# Binder notes: a heavy/light Fv against a Patescibacteria four helix bundle protein

The target is a four helix bundle protein from the Patescibacteria group, and the binder is an antibody Fv with a heavy chain (HC) and a light chain (LC). Everything here, structures and effects alike, is computed; no binding has been measured.

Target sequence: MFKFETLEVWKKSVEFANLMIEIADCIPRNYQYSFGDQLRRAGLSVPNCIAEGNGRRSTKESNQLYNVSKGSVYECINIIIILDMRKLIDWSIFDKRKVYKLAEEIAKMLTGLMRRK

Starting design, HC then LC: VH: DVQLQESGPSLVKPSQTLSLTCSVTGDSGGVAPLSWIRKFPGNRLEYMGYVFLSGRTYYNPSLKSRISITRDTSKNQYYLDLNSVTTEDTATYYCANQNFDYWGQGTLVTVSA VL: DIVLTQSPATLSVTPGNSVSLSCRASQSIGDHLHWYQQKSHESPRLLIKAASILESGIPSRFSGSGSGTDFTLSINSVETEDFGMYFCQQRKTSPRTFGGGTKLEIK

Backbone model:
Amino acid sequence: MFKFETLEVWKKSVEFANLMIEIADCIPRNYQYSFGDQLRRAGLSVPNCIAEGNGRRSTKESNQLYNVSKGSVYECINIIIILDMRKLIDWSIFDKRKVYKLAEEIAKMLTGLMRRK
Amino acid sequence: DVQLQESGPSLVKPSQTLSLTCSVTGDSGGVAPLSWIRKFPGNRLEYMGYVFLSGRTYYNPSLKSRISITRDTSKNQYYLDLNSVTTEDTATYYCANQNFDYWGQGTLVTVSA
Amino acid sequence: DIVLTQSPATLSVTPGNSVSLSCRASQSIGDHLHWYQQKSHESPRLLIKAASILESGIPSRFSGSGSGTDFTLSINSVETEDFGMYFCQQRKTSPRTFGGGTKLEIK
């Protein structure tokens, strides 16, 4: 069992990444190459950078990766906003409040993690 | 470019479990979440629930204790189980893709002693 | 659950005339209302998405309008192939619900 598997922010980020992948899978085929692929990559980057940062020896290196993870959360939300403006997300099967709450929680936890000494 | 087809028994006895299969052929990458819908005699439609490729489900609360929707991704098949059926469950059962632009042809299931 | 009330229950029309079918939601659903046609012994066919967006392959004589709680499906110059059942469906909240339908029949 790797150390990062015990982190609450990592557990939430896996949930968030899976949700981003499910949303990407549901958009029309002609948006898959652009928005779908980008959402999947950004979604996966959130937990990937947490796991990698947790494995670095120095706090400086770890925080650089945690900051990239936080940036990927914002990238996901940006893509979600654009998809929503184009009416490409079915909010009867996805929970908009949960998506935003989970993103906010992850960003806050990453900020807190980067401030620890 | 995708085809959905329901299959299963046309007659089920009261108190038994109704079990149906939705087989997906063609471009199956865009069908999930897959939904089950039924149409009662008298043309009333009821949305029953859906399942994602991950196995995550939603069930209509009216059916919550009796319904199970599952899938086998290796077979491109989706399953509906409805427990403890009564004659009120007699309906034509449909599966449909996420956007409801592809529907199966429907299968009539009669619940009768 | 959001209740969709369709009216009239039955609408008799002579081919060539235009008709409007009503769907009223029990609470606001924005534009998250979809229209389906179902002919005898066939599966439902999606006509209109998001209140007003015509599905690919659907004749332009079909149109949809409305938002919030009141929605209309219009068929300009009804053809004999248009007779059958018409259902509205909301996709704003779960469970997704359908209206009771309007039967369009020849006068």
């Amino acid at each position: 069992m790797f150390k990062f598997e015990t982190l609450e922010v990592w557990k939430k980020s896996v949930e968030f990444a899976n949700l981003m992948i499910e949303i990407a899978d549901c958009i029309p085929r002609n948006y898959q190459y652009s928005f779908g692929d980008q959402l999947r990559r950004a979604g996966l980057s959130v937990p990937n950078c947490i796991a990698e940062g947790n494995g670095r020896r120095s706090t400086k290196e770890s925080n650089q990766l945690y900051n990239v993870s936080k940036g990927s959360v914002y990238e996901c939300i940006n893509i979600i906003i654009i998809l929503d403006m184009r009416k490409l997300i079915d909010w009867s099967i996805f929970d908009k409040r949960k998506v935003y709450k989970l993103a906010e929680e992850i960003a806050k936890m990453l900020t807190g993690l980067m401030r620890r000494k | 470019d995708v085809q959905l087809q329901e299959s299963g028994p046309s007659l089920v006895k009261p108190s038994q479990t109704l079990s149906l299969t939705c087989s997906v052929t063609g471009d199956s990458g865009g069908v999930a979440p897959l939904s089950w819908i039924r149409k009662f005699p008298g043309n009333r439609l009821e949305y029953m629930g859906y399942v994602f490729l991950s196995g995550r489900t939603y069930y209509n609360p009216s059916l919550k204790s009796r319904i199970s929707i599952t899938r086998d991704t290796s077979k491109n098949q989706y399953y509906l189980d409805l427990n403890s059926v009564t004659t009120e469950d007699t309906a034509t059962y449909y599966c449909a893709n996420q956007n409801f632009d592809y529907w199966g042809q429907g299968t009539l299931v009669t619940v009768s002693a | 659950d959001i209740v969709l009330t369709q009216s009239p229950a039955t609408l008799s029309v002579t081919p060539g005339n235009s008709v409007s079918l009503s769907c009223r939601a029990s609470q606001s659903i924005g534009d998250h209302l979809h229209w389906y046609q179902q002919k005898s012994h066939e599966s439902p066919r999606l006509l209109i998405k998001a209140a007003s967006i015509l599905e690919s392959g659907i004749p332009s004589r079909f149109s949809g309008s409305g938002s919030g709680t009141d929605f209309t499906l219009s068929i300009n110059s009804v053809e004999t192939e248009d007779f059958g059942m018409y259902f509205c469906q909301q996709r704003k909240t779960s469970p997704r619900t359908f209206g009771g339908g309007t039967k369009l029949e020849i006068k």

Residues are numbered sequentially along each chain.

In the starting model, the binder sits over one helix face (target Glu22, Asp25, Cys26 and Arg29) and a nearby loop (target Lys87 to Phe94). HC covers the helix. In CDR-H1, HC Asp27 forms a salt bridge with target Arg29, and HC Pro33 packs against target Cys26 and Ile93. In CDR-H2, HC Arg56 pairs with target Glu22, HC Ser54 hydrogen-bonds to the same residue, HC Phe52 lies on target Glu22 and Phe94, and HC Tyr50 meets target Ile93. HC Gln98 in CDR-H3 reaches target Cys26. LC handles the loop: LC Asp31 pairs with target Lys87, LC Arg96 with target Asp90, and LC Arg91 and Ser94 hydrogen-bond to target Ser92.

Each step changes the running best, the strongest predicted design so far. A mutation is carried forward only if the prediction improves.

## 1. HC Ser54Phe/Arg56Tyr

With HC Ser54Phe/Arg56Tyr, the binder is predicted to bind the target far less tightly. Both residues are in CDR-H2 and both engage target Glu22, Ser54 by a hydrogen bond and Arg56 by a salt bridge. The model finds no trustworthy placement for the aromatic pair. Losing the positive charge opposite Glu22 is a likely cause, though the two changes are not separated. The starting design remains the running best.

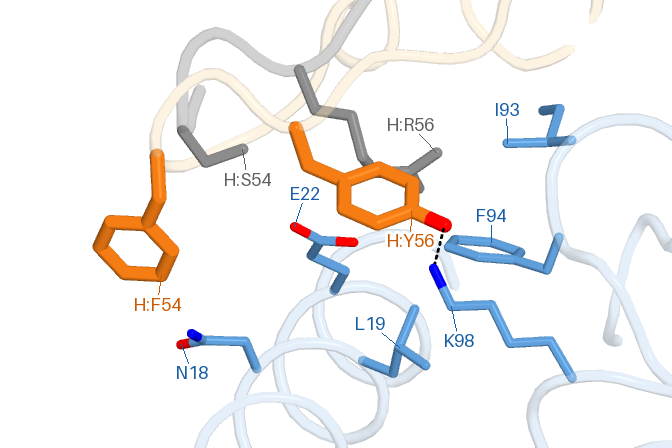
Close-up of HC Ser54Phe/Arg56Tyr near target Glu22, Ile93 and Phe94, with the old side chains gray, the new ones orange and the target's residues blue. Throughout, dashed lines are the polar contacts of just the one model drawn; a bond that most other predictions lack is treated as absent in the text.

## 2. HC Phe52Val/LC Arg91Ile

Summary for HC Phe52Val/LC Arg91Ile: a large predicted setback. HC Phe52, in CDR-H2, packs on target Glu22 and Phe94; LC Arg91, in CDR-L3, hydrogen-bonds through its backbone to target Ser92. The variant's pose is too uncertain to read new contacts. Val is smaller than Phe and probably covers less of the target, but the LC change may matter as much. The running best is unchanged.

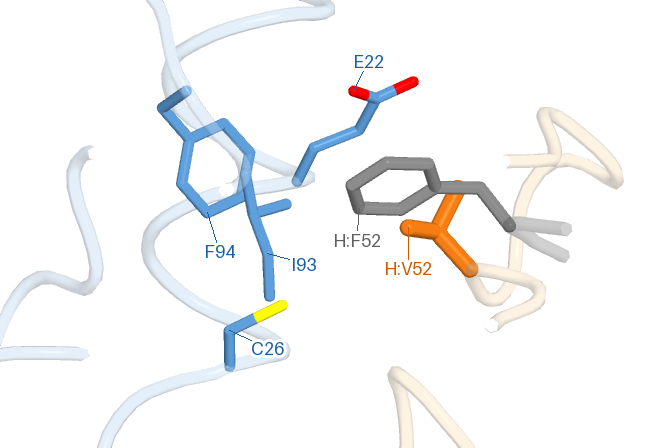
Close-up of HC Phe52Val near target Glu22, Cys26, Ile93 and Phe94.

## 3. HC Arg56Ala

HC Arg56Ala: binding is predicted to deteriorate sharply versus the running best. This mutation stands alone, so the loss belongs to this CDR-H2 position. Arg56 forms a salt bridge with target Glu22; Ala has no charge to offer that acid, which plausibly explains the drop. The model does not settle on a reliable pose without the Arg. Arg56 stays.

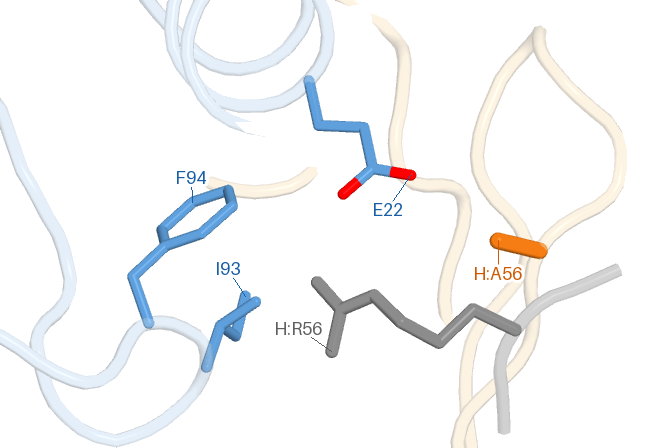
Close-up of HC Arg56Ala near target Glu22, Ile93 and Phe94.

## 4. HC Asp27Glu/LC Ala50Phe

Affinity of the binder for the target following HC Asp27Glu/LC Ala50Phe, with the running best as reference, is predicted to increase. In CDR-H1, Glu27 keeps the salt bridge with target Arg29 and also packs against it. In CDR-L2, Ala50 has no steady contact, whereas Phe50 lies on target Lys87. HC Tyr50 loses its hydrogen bond to the backbone of target Ile93. The longer acid and the larger LC side chain probably add contact area, but their shares are unknown. Both mutations enter the running best.

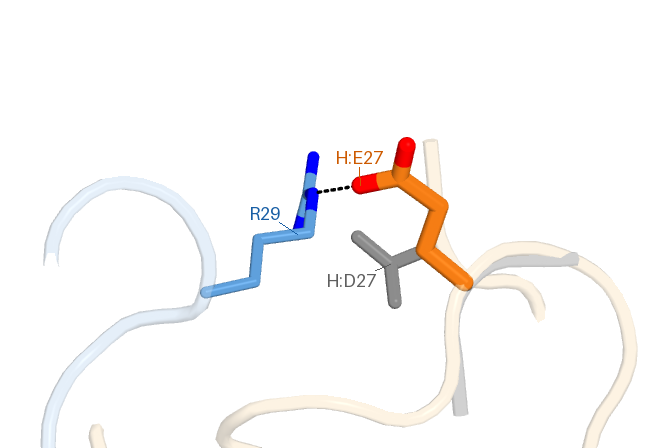
Close-up of HC Asp27Glu at target Arg29, with the old binder laid onto the new pose.

## 5. LC Asp31Ser

Shown here is this binder carrying LC Asp31Ser, which is predicted to underperform the running best in binding the target. Asp31, in CDR-L1, forms a salt bridge with target Lys87. Ser31 only grazes that lysine. Ser is polar but uncharged, so the lost charge pairing is the likely reason. Asp31 is kept.

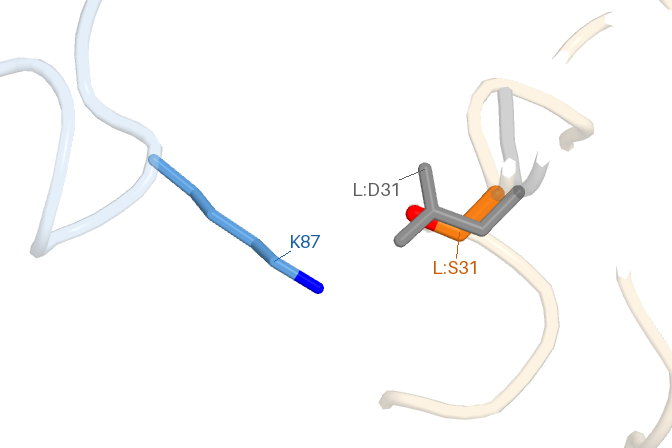
Close-up of LC Asp31Ser at target Lys87.

## 6. HC Gly30Ala/Phe52Ile

With HC Gly30Ala/Phe52Ile, the binder is predicted to bind the target about as tightly. Gly30, in CDR-H1, makes only marginal contact, and so does Ala30. In CDR-H2, Ile52 still packs on target Glu22 and Cys26 but gives up target Phe94. Meanwhile HC Ser54 gains packing on Glu22, and LC Arg96 on target Ile93. Ile is bulky and hydrophobic, which may be enough to stand in for Phe here. With no predicted gain, neither mutation is carried forward.

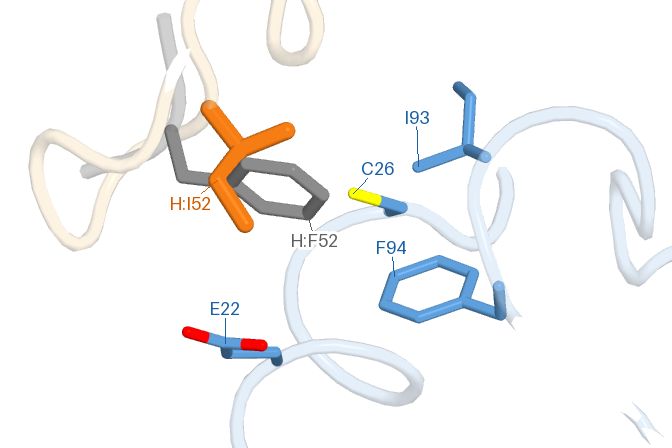
Close-up of HC Phe52Ile near target Glu22, Cys26, Ile93 and Phe94.

## 7. LC Asp31Tyr/Arg91Asn

Summary for LC Asp31Tyr/Arg91Asn: a large predicted setback. In the running best, Asp31 pairs with target Lys87 and Arg91, in CDR-L3, pairs with target Asp90. Tyr and Asn are both neutral, so two charge pairings are probably forfeited at once. The variant has no dependable pose, and the step cannot say which loss weighs more. The running best stands.

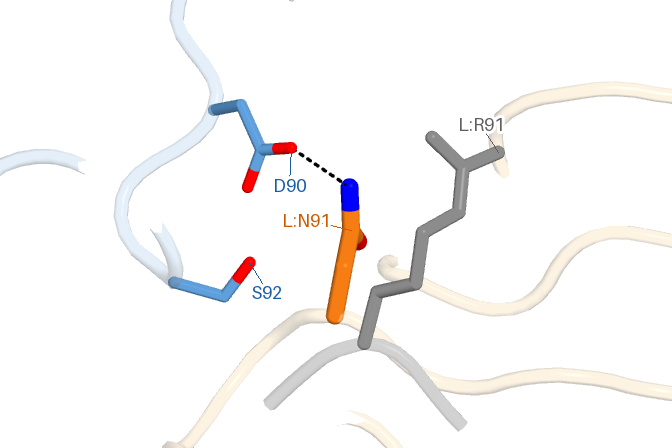
Close-up of LC Arg91Asn near target Asp90 and Ser92.

## 8. HC Glu27Asp/Ala32Asp/LC Phe50Leu

HC Glu27Asp/Ala32Asp/LC Phe50Leu: binding is predicted to deteriorate sharply versus the running best. Asp27 no longer holds target Arg29, Leu50 makes little contact with target Lys87, and HC Pro33 loses its packing on target Cys26. In CDR-H1, Asp32 brings a negative charge close to target Asp25, where repulsion is likely. With three changes made together, no single one can be blamed. All three are dropped.

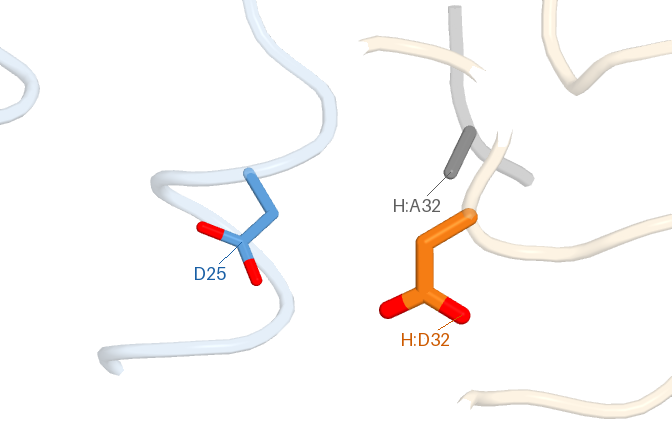
Close-up of HC Ala32Asp near target Asp25.

## 9. HC Phe52Ser/LC Arg91Pro/Lys92Arg

Affinity of the binder for the target following HC Phe52Ser/LC Arg91Pro/Lys92Arg, with the running best as reference, is predicted to decrease greatly. Phe52 packs on target Glu22, Cys26 and Phe94, and LC Arg91 pairs with target Asp90; LC Lys92 merely brushes target Ser92. Small, polar Ser cannot replace the bulk of Phe, and Pro carries no charge, so either could contribute. The new contacts cannot be read with confidence. The running best is retained.

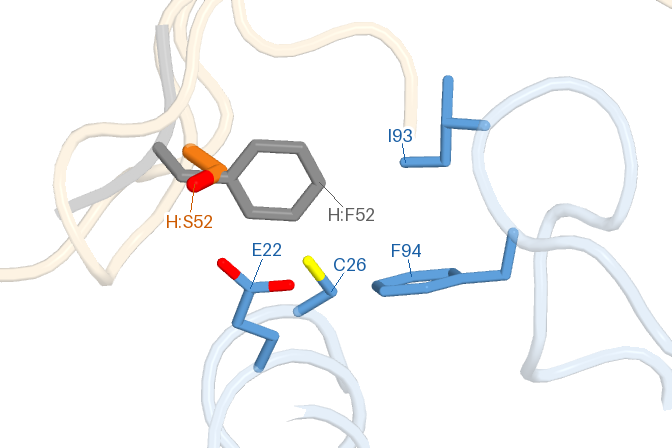
Close-up of HC Phe52Ser near target Glu22, Cys26, Ile93 and Phe94, with the variant laid onto the earlier design's pose.

## 10. HC Gly29Ala/LC Arg91Lys

Shown here is this binder carrying HC Gly29Ala/LC Arg91Lys, which is predicted to roughly match the running best in binding the target. In CDR-H1, residue 29 has only slight contact with target Arg29 before and after. In CDR-L3, Lys91 preserves the salt bridge with target Asp90. Retaining the positive charge probably explains why this swap is tolerated. The running best keeps Gly29 and Arg91.

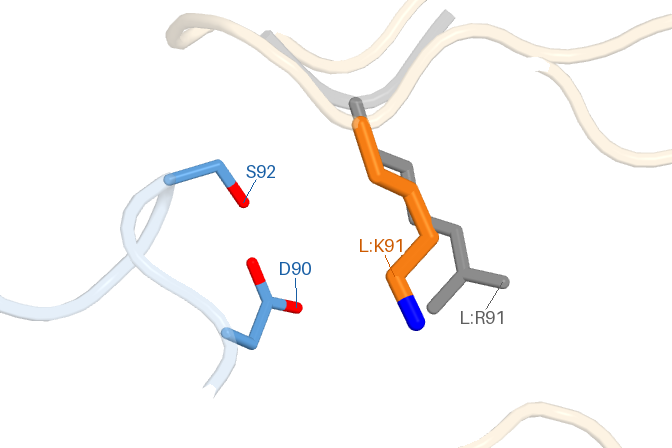
Close-up of LC Arg91Lys near target Asp90 and Ser92.

## 11. HC Asn99Tyr

With HC Asn99Tyr, the binder is predicted to bind the target about as tightly. Asn99, in CDR-H3, hardly meets target Pro28. Tyr99 packs on target Cys26 and Asp90 and hydrogen-bonds to the Asp90 backbone, while LC Arg96 gains packing on target Ile93. HC Glu27 loses its packing on target Arg29, which may offset some of the gain. The contacts alone do not settle why the balance is even. Asn99 remains.

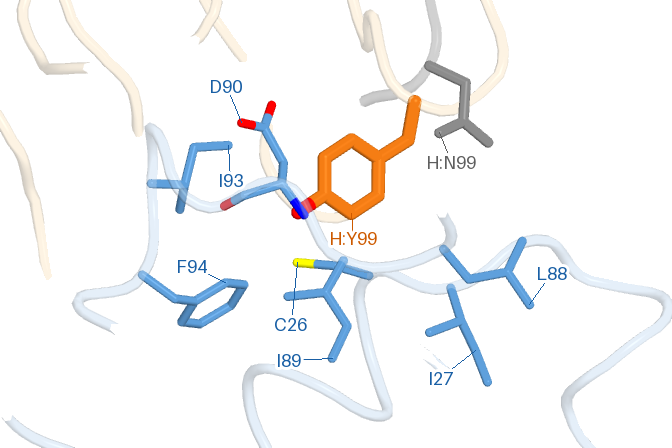
Close-up of HC Asn99Tyr near target Cys26, Asp90 and Ile93.

## 12. HC Phe52Asn/Leu53Tyr

Summary for HC Phe52Asn/Leu53Tyr: a large predicted setback. These CDR-H2 neighbors both face the helix, Phe52 on target Glu22 and Cys26 (and on Phe94 in the loop), Leu53 on target Asp25. The model gives no firm position for either replacement. Asn is smaller and more polar than Phe, so lost hydrophobic packing is a reasonable suspicion, but Tyr53 may share the blame. The running best is untouched.

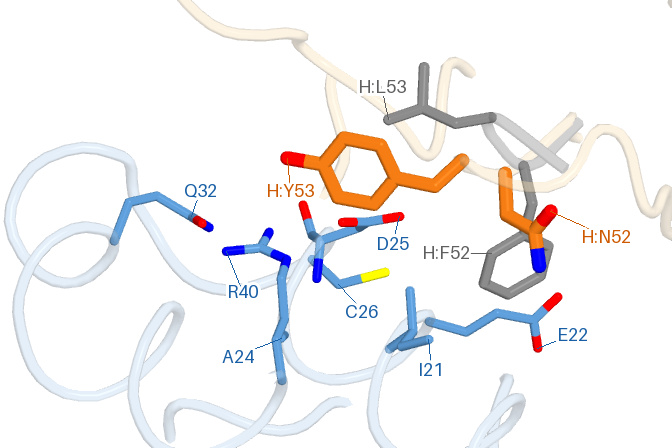
Close-up of HC Phe52Asn/Leu53Tyr near target Glu22, Asp25 and Cys26, with the variant laid onto the earlier design's pose.

## 13. HC Tyr50Lys/LC Arg96Tyr

HC Tyr50Lys/LC Arg96Tyr: binding is predicted to deteriorate sharply versus the running best. HC Tyr50, in CDR-H2, packs on target Ile93. LC Arg96, in CDR-L3, pairs with target Asp90 and hydrogen-bonds to target Ser92. A charged Lys is probably a poorer partner than an aromatic ring for hydrophobic Ile93, but the separate effects are unresolved, as is the variant's pose. Neither mutation is kept.

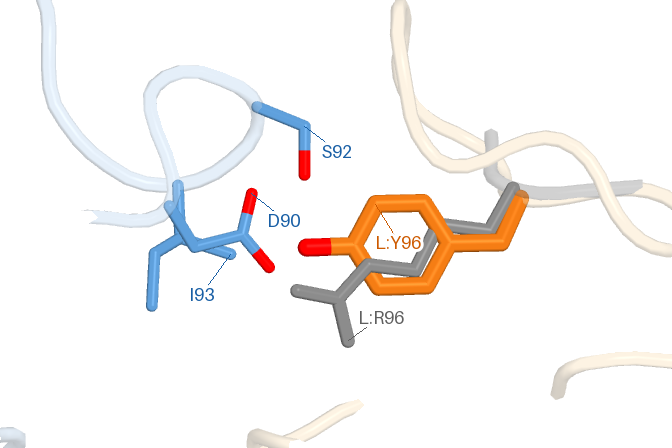
Close-up of LC Arg96Tyr near target Asp90, Ser92 and Ile93, with the variant laid onto the earlier design's pose.

## 14. HC Asn99Gly/LC Phe50Asn

Affinity of the binder for the target following HC Asn99Gly/LC Phe50Asn, with the running best as reference, is predicted to be about maintained. In CDR-H3, Gly99 gives up only a marginal touch on target Pro28. In CDR-L2, Asn50 still packs on target Lys87, so an aromatic ring is probably not essential there. The running best keeps Asn99 and Phe50.

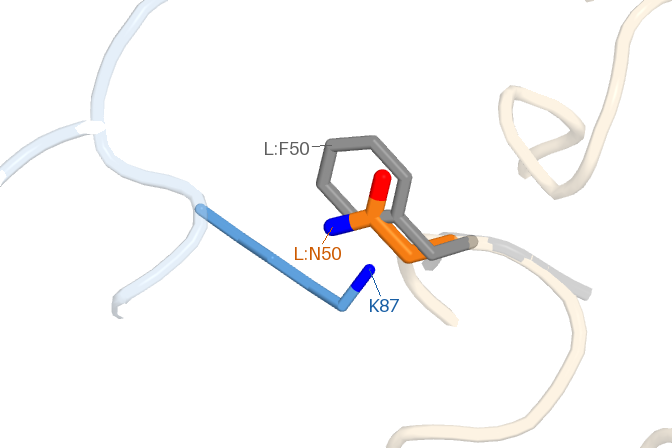
Close-up of LC Phe50Asn at target Lys87.

## 15. HC Pro33Leu

Shown here is this binder carrying HC Pro33Leu, which is predicted to outperform the running best in binding the target. In CDR-H1, Pro33 packs on target Cys26 and Ile93; Leu33 keeps only Ile93. Around it, HC Ala32 now packs on target Asp25 and Cys26, and HC Asn99 hydrogen-bonds to the Cys26 backbone, while LC Ser94 loses its hydrogen bond to the Ser92 backbone. The larger hydrophobic side chain probably suits Ile93, with the neighbors' gains helping. Leu33 joins the running best.

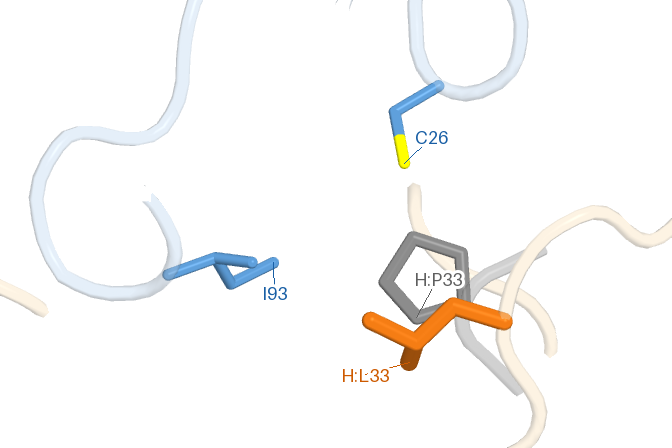
Close-up of HC Pro33Leu near target Cys26 and Ile93.

## 16. HC Leu33Ala/Phe52Lys

With HC Leu33Ala/Phe52Lys, the binder is predicted to bind the target far less tightly. Ala33 loses steady contact with target Ile93. Lys52 looks well engaged: it forms a salt bridge with target Glu22, hydrogen-bonds to the Ile93 backbone and packs on Ile93, though Phe52's packing on target Phe94 is gone. Lost hydrophobic contact may contribute, but the contacts do not fully explain so large a drop. Leu33 and Phe52 stay.

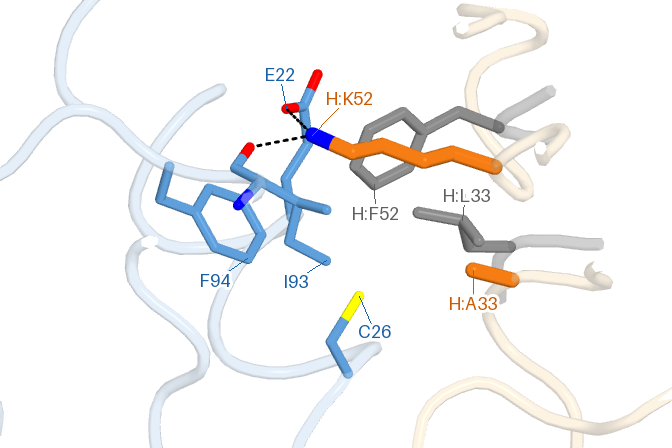
Close-up of HC Leu33Ala/Phe52Lys near target Glu22, Cys26, Ile93 and Phe94.

## 17. HC Leu53Arg/LC His32Lys/Arg96Thr

Summary for HC Leu53Arg/LC His32Lys/Arg96Thr: a predicted improvement. In CDR-H2, Leu53 has no steady contact in the running best, whereas Arg53 forms a salt bridge with target Asp25. LC Lys32, in CDR-L1, just reaches target Trp91. LC Thr96 gives up the salt bridge with target Asp90, but LC Arg91 still covers that acid and now packs on it. HC Asn99 loses its hydrogen bond to the Cys26 backbone. The new charge pair at Asp25 is a plausible source of the gain, though the three changes are not separated. All three are carried forward.

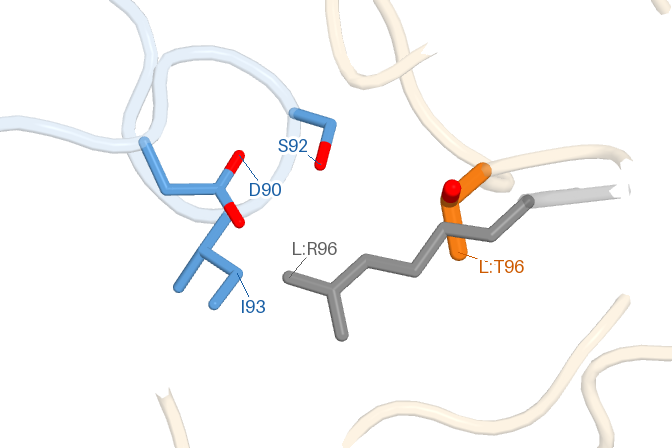
Close-up of LC Arg96Thr near target Asp90, Ser92 and Ile93.

## The final design and what this target wants

The design from step 17 is the overall best, and it is predicted to bind far better than the start. It carries HC Asp27Glu/Pro33Leu/Leu53Arg and LC His32Lys/Ala50Phe/Arg96Thr.

Final design, HC then LC: VH: DVQLQESGPSLVKPSQTLSLTCSVTGESGGVALLSWIRKFPGNRLEYMGYVFRSGRTYYNPSLKSRISITRDTSKNQYYLDLNSVTTEDTATYYCANQNFDYWGQGTLVTVSA VL: DIVLTQSPATLSVTPGNSVSLSCRASQSIGDKLHWYQQKSHESPRLLIKFASILESGIPSRFSGSGSGTDFTLSINSVETEDFGMYFCQQRKTSPTTFGGGTKLEIK

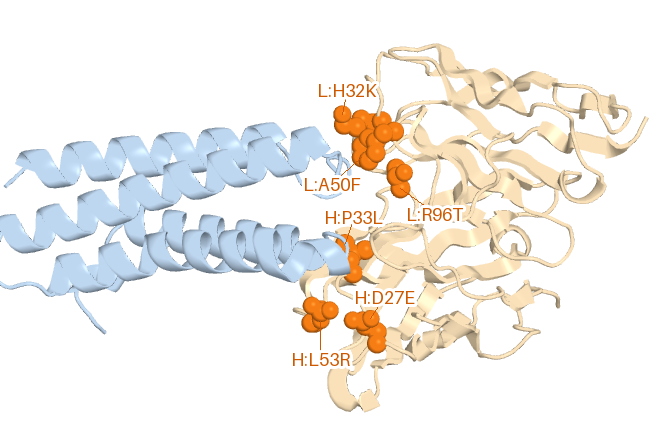
The whole final complex, with the target pale blue, the binder pale orange and the side chains that differ from the start shown as orange spheres.

The predictions favor matching the target's charges. HC Arg56 opposite target Glu22 is the clearest case, since Ala alone is predicted to cost a great deal. LC Asp31 opposite target Lys87 is also supported by a single mutation, with a smaller loss for Ser. At LC 91, a positive side chain facing target Asp90 is favored: Lys is tolerated, while Ile, Asn and Pro all appear in much weaker combinations. An acid at HC 27 suits target Arg29, and Arg at HC 53 suits target Asp25, although both gains came alongside other mutations.

Between these pairs, the target favors hydrophobic bulk. HC 52 does well with Phe and tolerates Ile; Val, Ser, Asn and Lys all fall in poor combinations. Leu at HC 33 is favored over Pro against target Ile93, and an aromatic Tyr at HC 50 is the safer choice there too.

Other positions are more forgiving. HC 99 accepts Tyr or Gly without a clear change, LC 50 can meet target Lys87 with Phe or Asn, and LC 96 need not be Arg while LC Arg91 holds target Asp90. What to avoid is neutralizing the charged partners, shrinking the hydrophobic patch and, more tentatively, placing an acid at HC 32 beside target Asp25.